A nanobody against an addiction module antidote protein

The target is an addiction module antidote protein from Actinomycetota, or possibly one domain of it.

Target sequence: MDLSEKYKKFDAADYLKDLDDVAAFLEGALEDSLEDPTAVPHALGIIARSQNMSELARRVGMSRDGLYKALSTDGNPTWSTILKVTNALGLRFELHSVA

Starting nanobody, numbered sequentially along the chain: EVQLVESGGGLVQPGGSLRLSCTASGMISIIIVMGWYRQAPGNQRELAATIIMTGKLNYADSVKGRFTISRDKNTVYLQMNSLKPEDTAVYYCHLIQEDPSGPTYEYWGQGTQVTVSS

Predicted complex (target, then binder):
């Protein structure tokens, strides 16, 4: 059975060319997070795939496998992990009042 | 598992406007690309406009300045202004998403006819 046409060349990480792309993508995931609590962990997993995972894991103090699992769809990363990952990527959160 | 429902096609005079919409439903995850392709009789299906998950837009040269794509969550819109007879085609909604379990899937709508005639 040839399923190659079904599970092929589209990889979300390939759409992230620079930090501006990463920031824009993560901002979209944050907007979705109130309705989908997996949105941010999933987005971070995609972002991690666009990066050097061994280097990222070293900078956040995790094993490569540990970081991968934490950022998977089934993962439940701590806020500390999220902050360490975003800092290692050169990103920071900014809050703005919506009122 | 994902269904795309298109609307907004129809018959319009040259110079007129139409607004297409397409809503994705079902097992929605992270949408990587949404957009519109079109196919005139005897031609291959061609890109008209896409918007990717970073917000970047891409337009075919033939529609730049006349068409505007936008997205609101699971719905993508195509505002088509200054329509010409050459824009007559079936317009197909297109979606690429990454399933939470990892595989990437491509989906197409059934198409909506746009006819620009004098």
């Amino acid at each position: 059975m040839d399923l190659s046409e079904k599970y092929k060349k589209f990889d979300a990480a390939d759409y992230l060319k620079d930090l501006d792309d990463v920031a824009a993508f993560l901002e979209g995931a944050l907007e979705d997070s109130l309705e989908d609590p997996t949105a941010v962990p999933h987005a971070l997993g995609i972002i991690a795939r666009s990066q050097n995972m061994s280097e990222l894991a070293r900078r956040v103090g995790m094993s490569r496998d540990g970081l991968y699992k934490a950022l998977s769809t089934d993962g439940n990363p701590t806020w500390s992990t999220i902050l360490k990952v975003t800092n290692a990527l050169g990103l920071r959160f900014e809050l703005h009042s919506v009122a | 598992e994902v269904q795309l429902v298109e609307s907004g096609g129809g018959l319009v005079q040259p110079g007129g406007s139409l607004r297409l919409s397409c809503t994705a439903s079902g097992m929605i995850s992270i949408i990587i690309v949404m957009g519109w392709y079109r196919q005139a009789p005897g031609n291959q299906r061609e890109l008209a406009a896409t918007i990717i998950m970073t917000g970047k837009l891409n337009y075919a040269d033939s529609v730049k300045g006349r068409f505007t794509i936008s997205r609101d969550k699971n719905t993508v819109y195509l505002q088509m202004n200054s329509l010409k007879p050459e824009d007559t085609a079936v317009y197909y909604c297109h979606l690429i998403q990454e399933d939470p379990s990892g595989p990437t899937y491509e989906y197409w709508g059934q198409g909506t006819q746009v006819t620009v005639s004098s």

All structures and binding outcomes below are predictions, and none comes from an experiment.

Trial 1. The binder receives I30K, K56L and I96V. I30 in CDR1 packs against target F25, H42, A43 and I46, K56 in CDR2 forms a salt bridge with target D21, and I96 in CDR3 contacts target F10. The variant ranks worse than the starting design and has no reliable pose. Placing a charge on a largely nonpolar patch while removing a salt bridge may explain this.

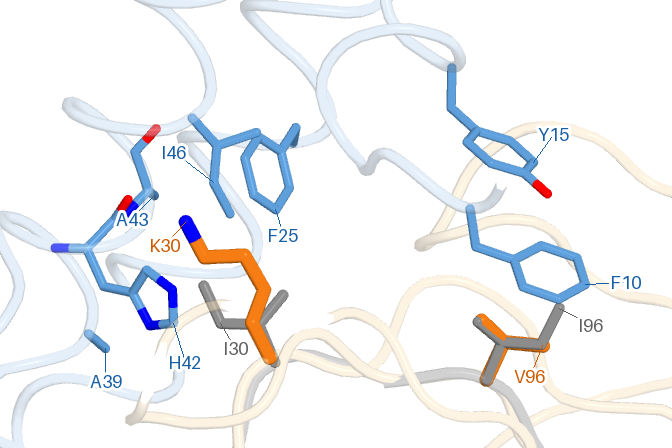
I30K and I96V overlaid on the earlier pose near target F10, F25, H42 and I46, with old side chains gray, new ones orange and target residues blue. Here and below, any dashes link polar atoms that lie close in one sampled model; the text follows the consensus of the predictions, so the two can differ.

Trial 2. I32W and M53I alter a CDR1 residue that touches target A12 and Y15 and a CDR2 residue lying against target A12, L16 and F25. The pair is computed to be strongly unfavorable, with no dependable placement. Tryptophan may be too bulky here, and branched isoleucine may fit less well than flexible methionine.

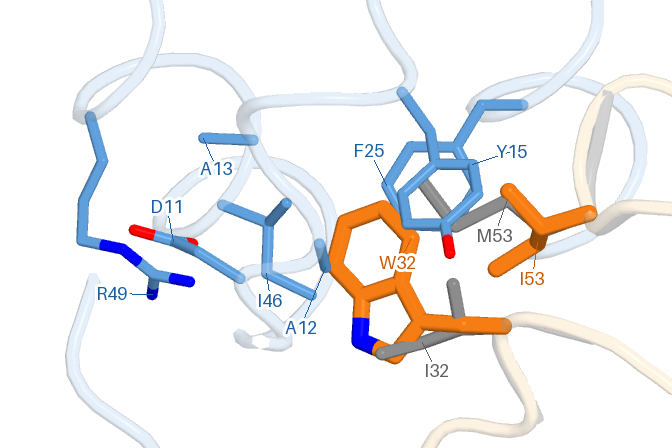
I32W and M53I overlaid on the earlier pose beside target A12, Y15 and F25.

Trial 3. I32L, at the contact with target A12 and Y15, is combined with E98H. In CDR3, E98 forms a salt bridge with target R49, hydrogen bonds to H42 and touches I46, though it also sits near the like charge of D11. The result ranks worse, and its pose is uncertain. Losing the R49 pairing plausibly outweighs any relief from repulsion.

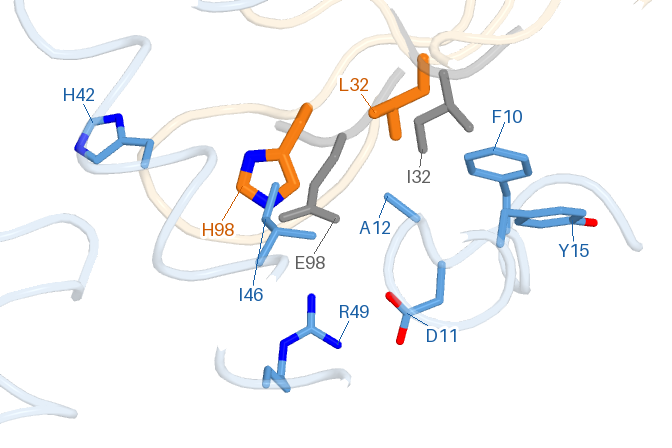
E98H and I32L with target A12, Y15, H42 and R49.

Trial 4. I32T again alters the contact with target A12 and Y15, while P100A replaces a CDR3 proline whose backbone hydrogen bonds to target T73. This combination is computed to be favorable, and both replacements are carried forward. The pose shifts, leaving T32 against target A12 and A100 against target G45. Binder V33 moves from target Y15 to F10, binder I52 also reaches F10, and binder Y37 meets target Y7, while E98 loses target H42 and I46. Smaller side chains may let the binder settle around F10, though neither replacement can be credited alone.

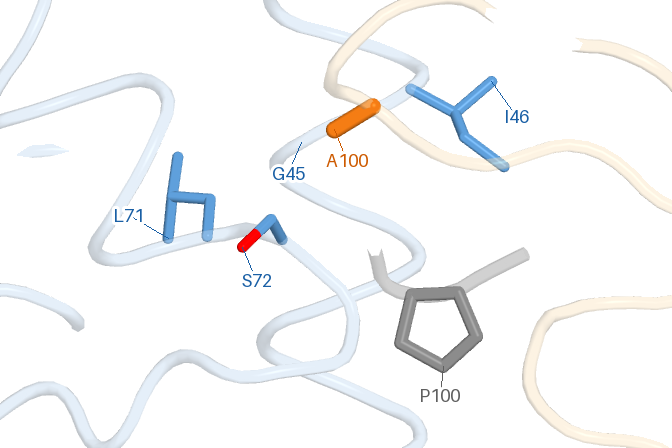
P100A near target G45, I46, L71 and S72, with the earlier binder overlaid on the variant's pose.

Trial 5. The replacements are I28H, T54L and S101K. Binder I28 and S101 only graze target T73 and Y68, respectively, and T54 rests against target D21. The variant ranks far worse than the best design so far and cannot be placed with confidence. Leucine may be a poor neighbor for the charged D21, while the faint original contacts say little about the other replacements.

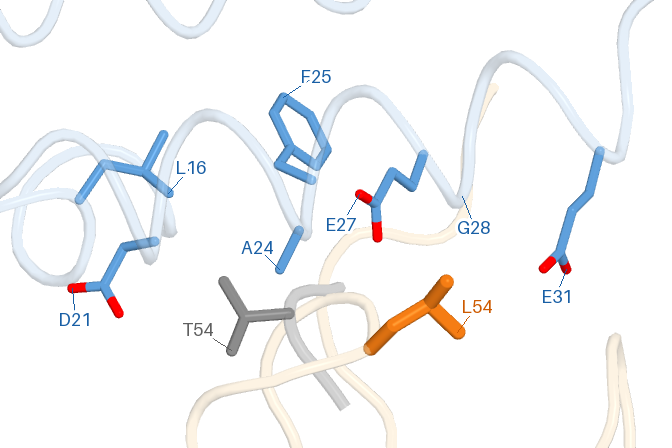
T54L beside target D21, A24 and F25.

Trial 6. I28Q, I30S and I96F change a marginal contact with target T73, the packing on target F25, H42, A43 and I46, and a contact with target F10. Together they are computed to be highly unfavorable, and the pose is unresolved. Serine may leave too little nonpolar surface at position 30, and phenylalanine may crowd F10.

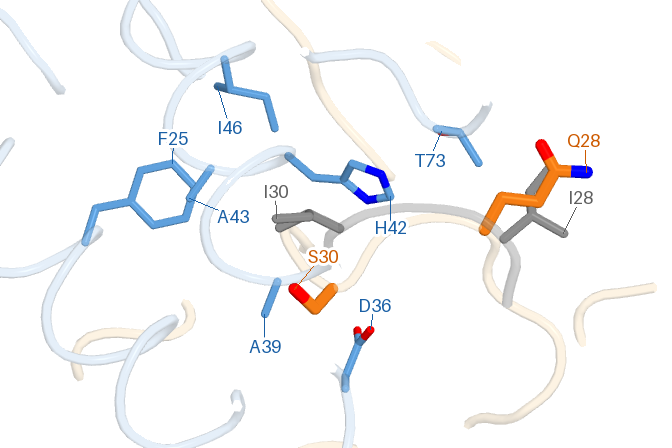
I30S and I28Q overlaid on the earlier pose near target F25, H42, I46 and T73.

Trial 7. E98M is paired with A100N. E98 now packs on target F10 and A12, hydrogen bonds to the A12 backbone and pairs with R49, still close to D11. A100 lies against target G45. The design ranks much worse, without a trustworthy pose. Methionine cannot reproduce the carboxylate's polar interactions, and asparagine may fit poorly against the helix at G45.

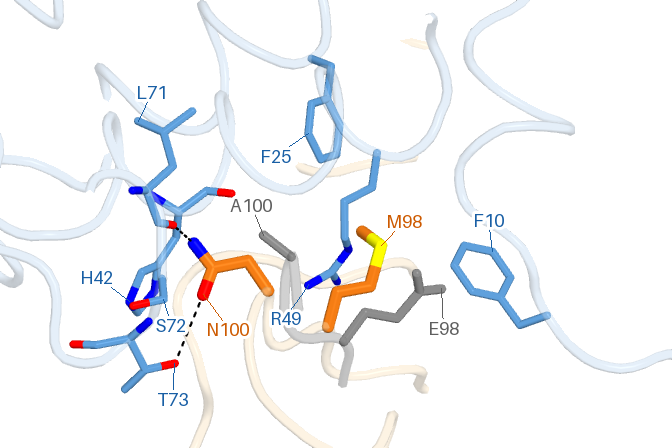
A100N and E98M with target F10, H42, R49 and S72.

Trial 8. K56S replaces the lysine paired with target D21, and E106M replaces a CDR3 glutamate that brushes target Y7. The computed effect is strongly unfavorable, and no convincing pose emerges. The lost salt bridge is a candidate cause, although removing the acid at position 106 could also matter.

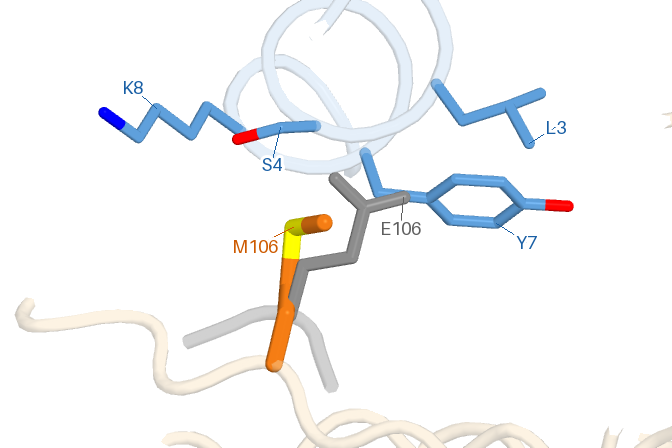
E106M near target L3, S4, Y7 and K8.

Trial 9. K56V changes the same partner of target D21, alongside T104S at a slight CDR3 contact with target F10. This variant ranks far worse and has no reliable placement. Leucine, serine and valine at position 56 have each accompanied a decline, which suggests that the positive charge helps at this stage.

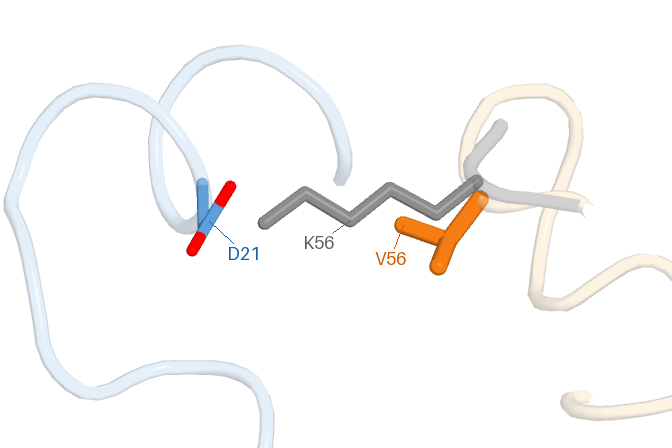
K56V overlaid on the earlier pose beside target D21.

Trial 10. I28N, S29E and T32P all fall in CDR1, where I28 and S29 lightly touch target T73 and T32 packs on target A12. The set is computed to be very unfavorable, leaving the pose undetermined. Proline removes a backbone hydrogen bond donor and restricts the chain, so it may distort the loop.

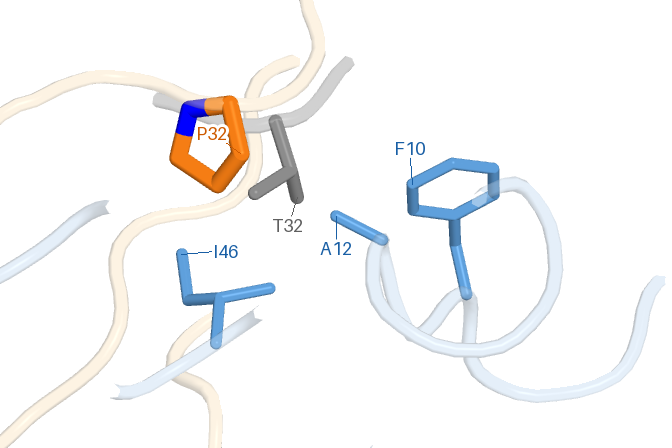
T32P with target F10, A12 and I46.

Trial 11. I30T changes the residue lying on target F25, H42, A43 and I46, and S101V changes one at the edge of target Y68. The variant ranks better and becomes the best design so far, with both replacements kept. T30 still packs on target F25 and I46, and V101 now packs on target Y68. Binder D99 gains packing with target T73, while binder Y37 leaves target Y7. Unlike lysine or serine, threonine retains the branched shape of isoleucine, which may preserve the useful contacts. Valine's added nonpolar surface could also contribute.

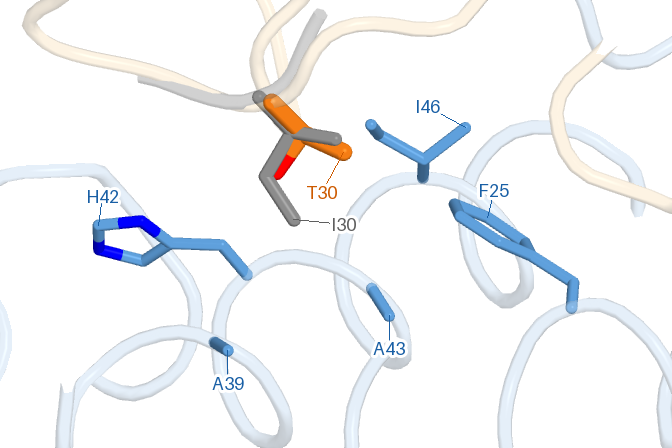
I30T with target F25, H42, A43 and I46.

Trial 12. The binder receives I52L, M53V and A100Y. I52 touches target Y15, and M53 touches target A12, L16 and F25. A100 packs on target G45 and Y68, with a backbone hydrogen bond to R49. The outcome ranks far worse, and the binder's position is uncertain. Valine probably lacks methionine's reach, and tyrosine may be too large for the space beside G45.

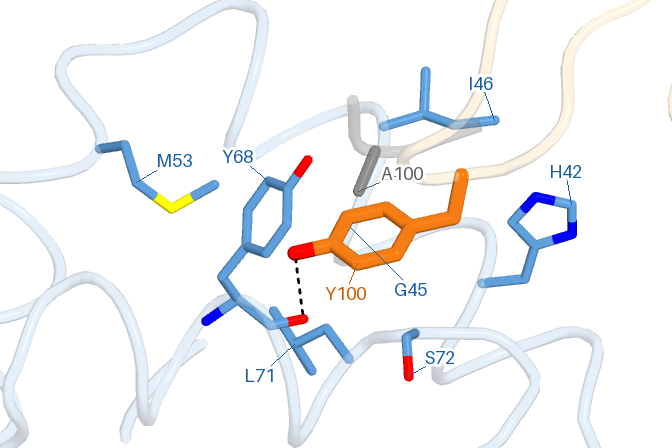
A100Y among target H42, G45, I46 and Y68.

Trial 13. M53F and A100L revisit the contact with target A12, L16 and F25 and the contact with target G45, Y68 and R49. They are computed to be strongly unfavorable, with no credible pose. Both new residues are hydrophobic, so shape is the likelier problem: a rigid ring replaces a flexible chain, and leucine adds bulk where alanine fits.

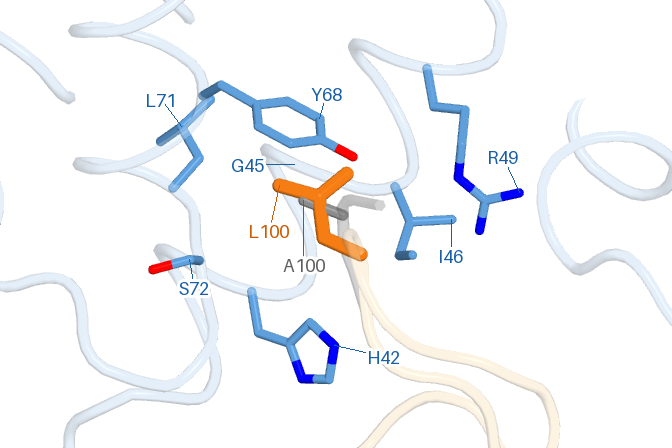
A100L among target G45, I46, R49 and Y68.

Trial 14. I28Q, at a faint contact with target H42 and T73, is combined with D99M in CDR3. D99 packs on target T73 and hydrogen bonds to it, including to its backbone, while its own backbone bonds to target R49. The variant ranks much worse and lacks a settled pose. Methionine probably cannot maintain the polar link to T73.

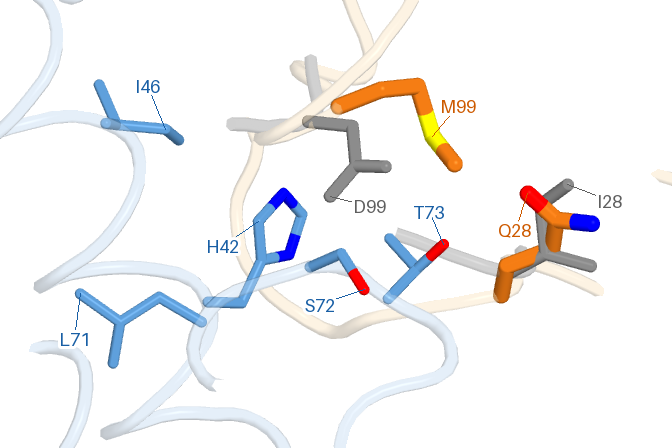
D99M and I28Q near target H42, S72 and T73.

Trial 15. A100P and V101S restore two starting residues, and E106D shortens an acidic side chain. Beforehand, A100 touches target G45 and Y68 and bonds through its backbone to R49, V101 packs on target Y68, and E106 has no consistent partner. The combination is computed to be favorable, and all three replacements are carried forward.

P100 packs on target H42, G45, S72 and T73 and keeps the R49 bond. S101 only skims target R49 and Y68, and D106 skims target K9. Binder T32 and M53 both gain target F10, whereas D99 loses its packing and backbone bonds, retaining a hydrogen bond to target T73. Proline's compact ring may suit this site once CDR1 carries the threonines. The return of S101 also suggests that valine's packing on Y68 is dispensable.

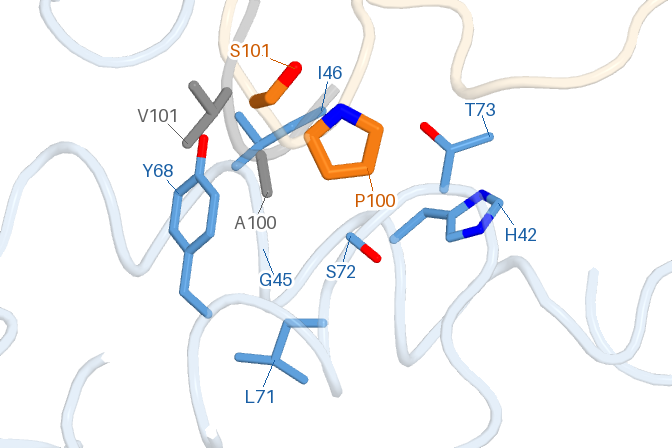
A100P and V101S with target H42, G45, Y68, S72 and T73.

Trial 16. T30Q alters the contact with target F25 and I46, and T54Y alters the contact with target D21. The pair ranks far worse than the best design so far, and no pose is well supported. Glutamine is long and polar for the F25 patch, and tyrosine, like leucine earlier, may crowd the helix around D21.

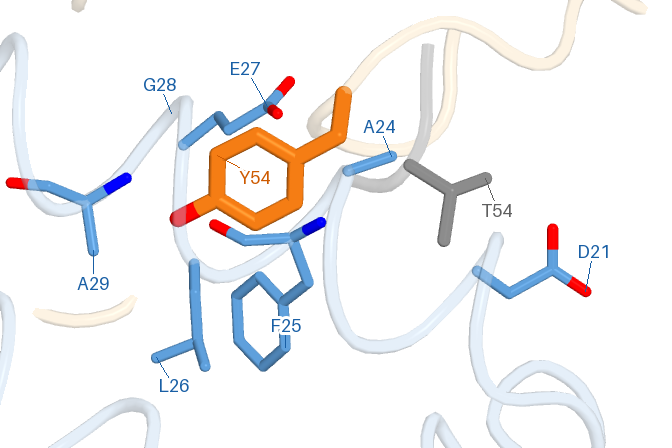
T54Y overlaid on the earlier pose near target D21, A24 and F25.

Trial 17. T50Y replaces a CDR2 residue with no persistent target contact, and D99L replaces the hydrogen bond partner of target T73. The result is computed to be strongly unfavorable. In a shifted pose, Y50 packs on target Y15 and the L99 backbone bonds to target R49, but the T73 bond is gone. Binder T30 also loses target F25, and binder T32 and M53 lose target F10. The new contacts apparently do not compensate for this disruption.

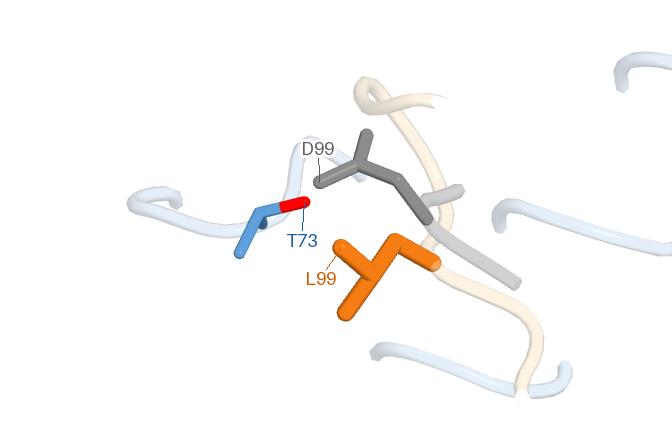
D99L beside target T73.

The best design overall comes from trial 15 and differs from the start by I30T, I32T and E106D. It ranks far better than the starting nanobody, and its predicted interface is moderately confident.

Final sequence: EVQLVESGGGLVQPGGSLRLSCTASGMISTITVMGWYRQAPGNQRELAATIIMTGKLNYADSVKGRFTISRDKNTVYLQMNSLKPEDTAVYYCHLIQEDPSGPTYDYWGQGTQVTVSS

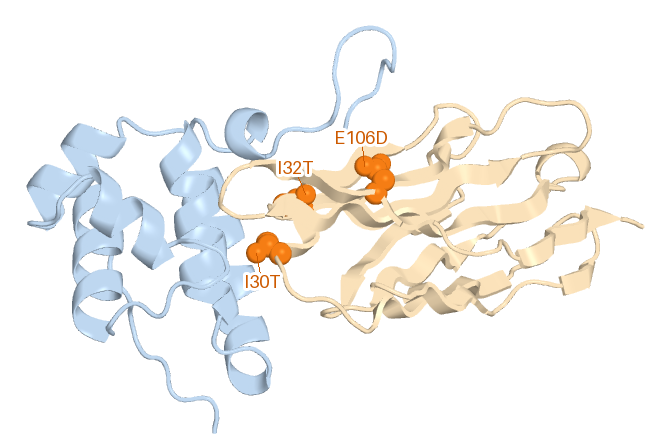
The final complex, with the target pale blue, the binder pale orange and side chains that differ from the start shown as orange spheres.

The predictions favor a binder that gathers modestly sized side chains around target F10, here T32, V33, I52, M53 and I96. Flexible M53 also reaches target A12, L16 and F25, and I52 covers target Y15. Small, branched threonine suits binder position 30 against target F25 and I46, position 32 against A12, and position 54 against D21. Position 100 favors a compact residue, proline or alanine, against target G45.

The favored polar contacts are binder E98 with target R49 and the A12 backbone, binder D99 with target T73, and framework K73 of the binder with target E35, although K73 is never varied. Binder K56 appears worth keeping, but its salt bridge to target D21 is not among the final contacts.

The predictions disfavor bulky residues at binder positions 32, 54 and 100, long polar ones or serine at 30, branched or aromatic substitutes for M53, and loss of the acids at 98 and 99. Because every trial combines replacements, each of these preferences remains an inference.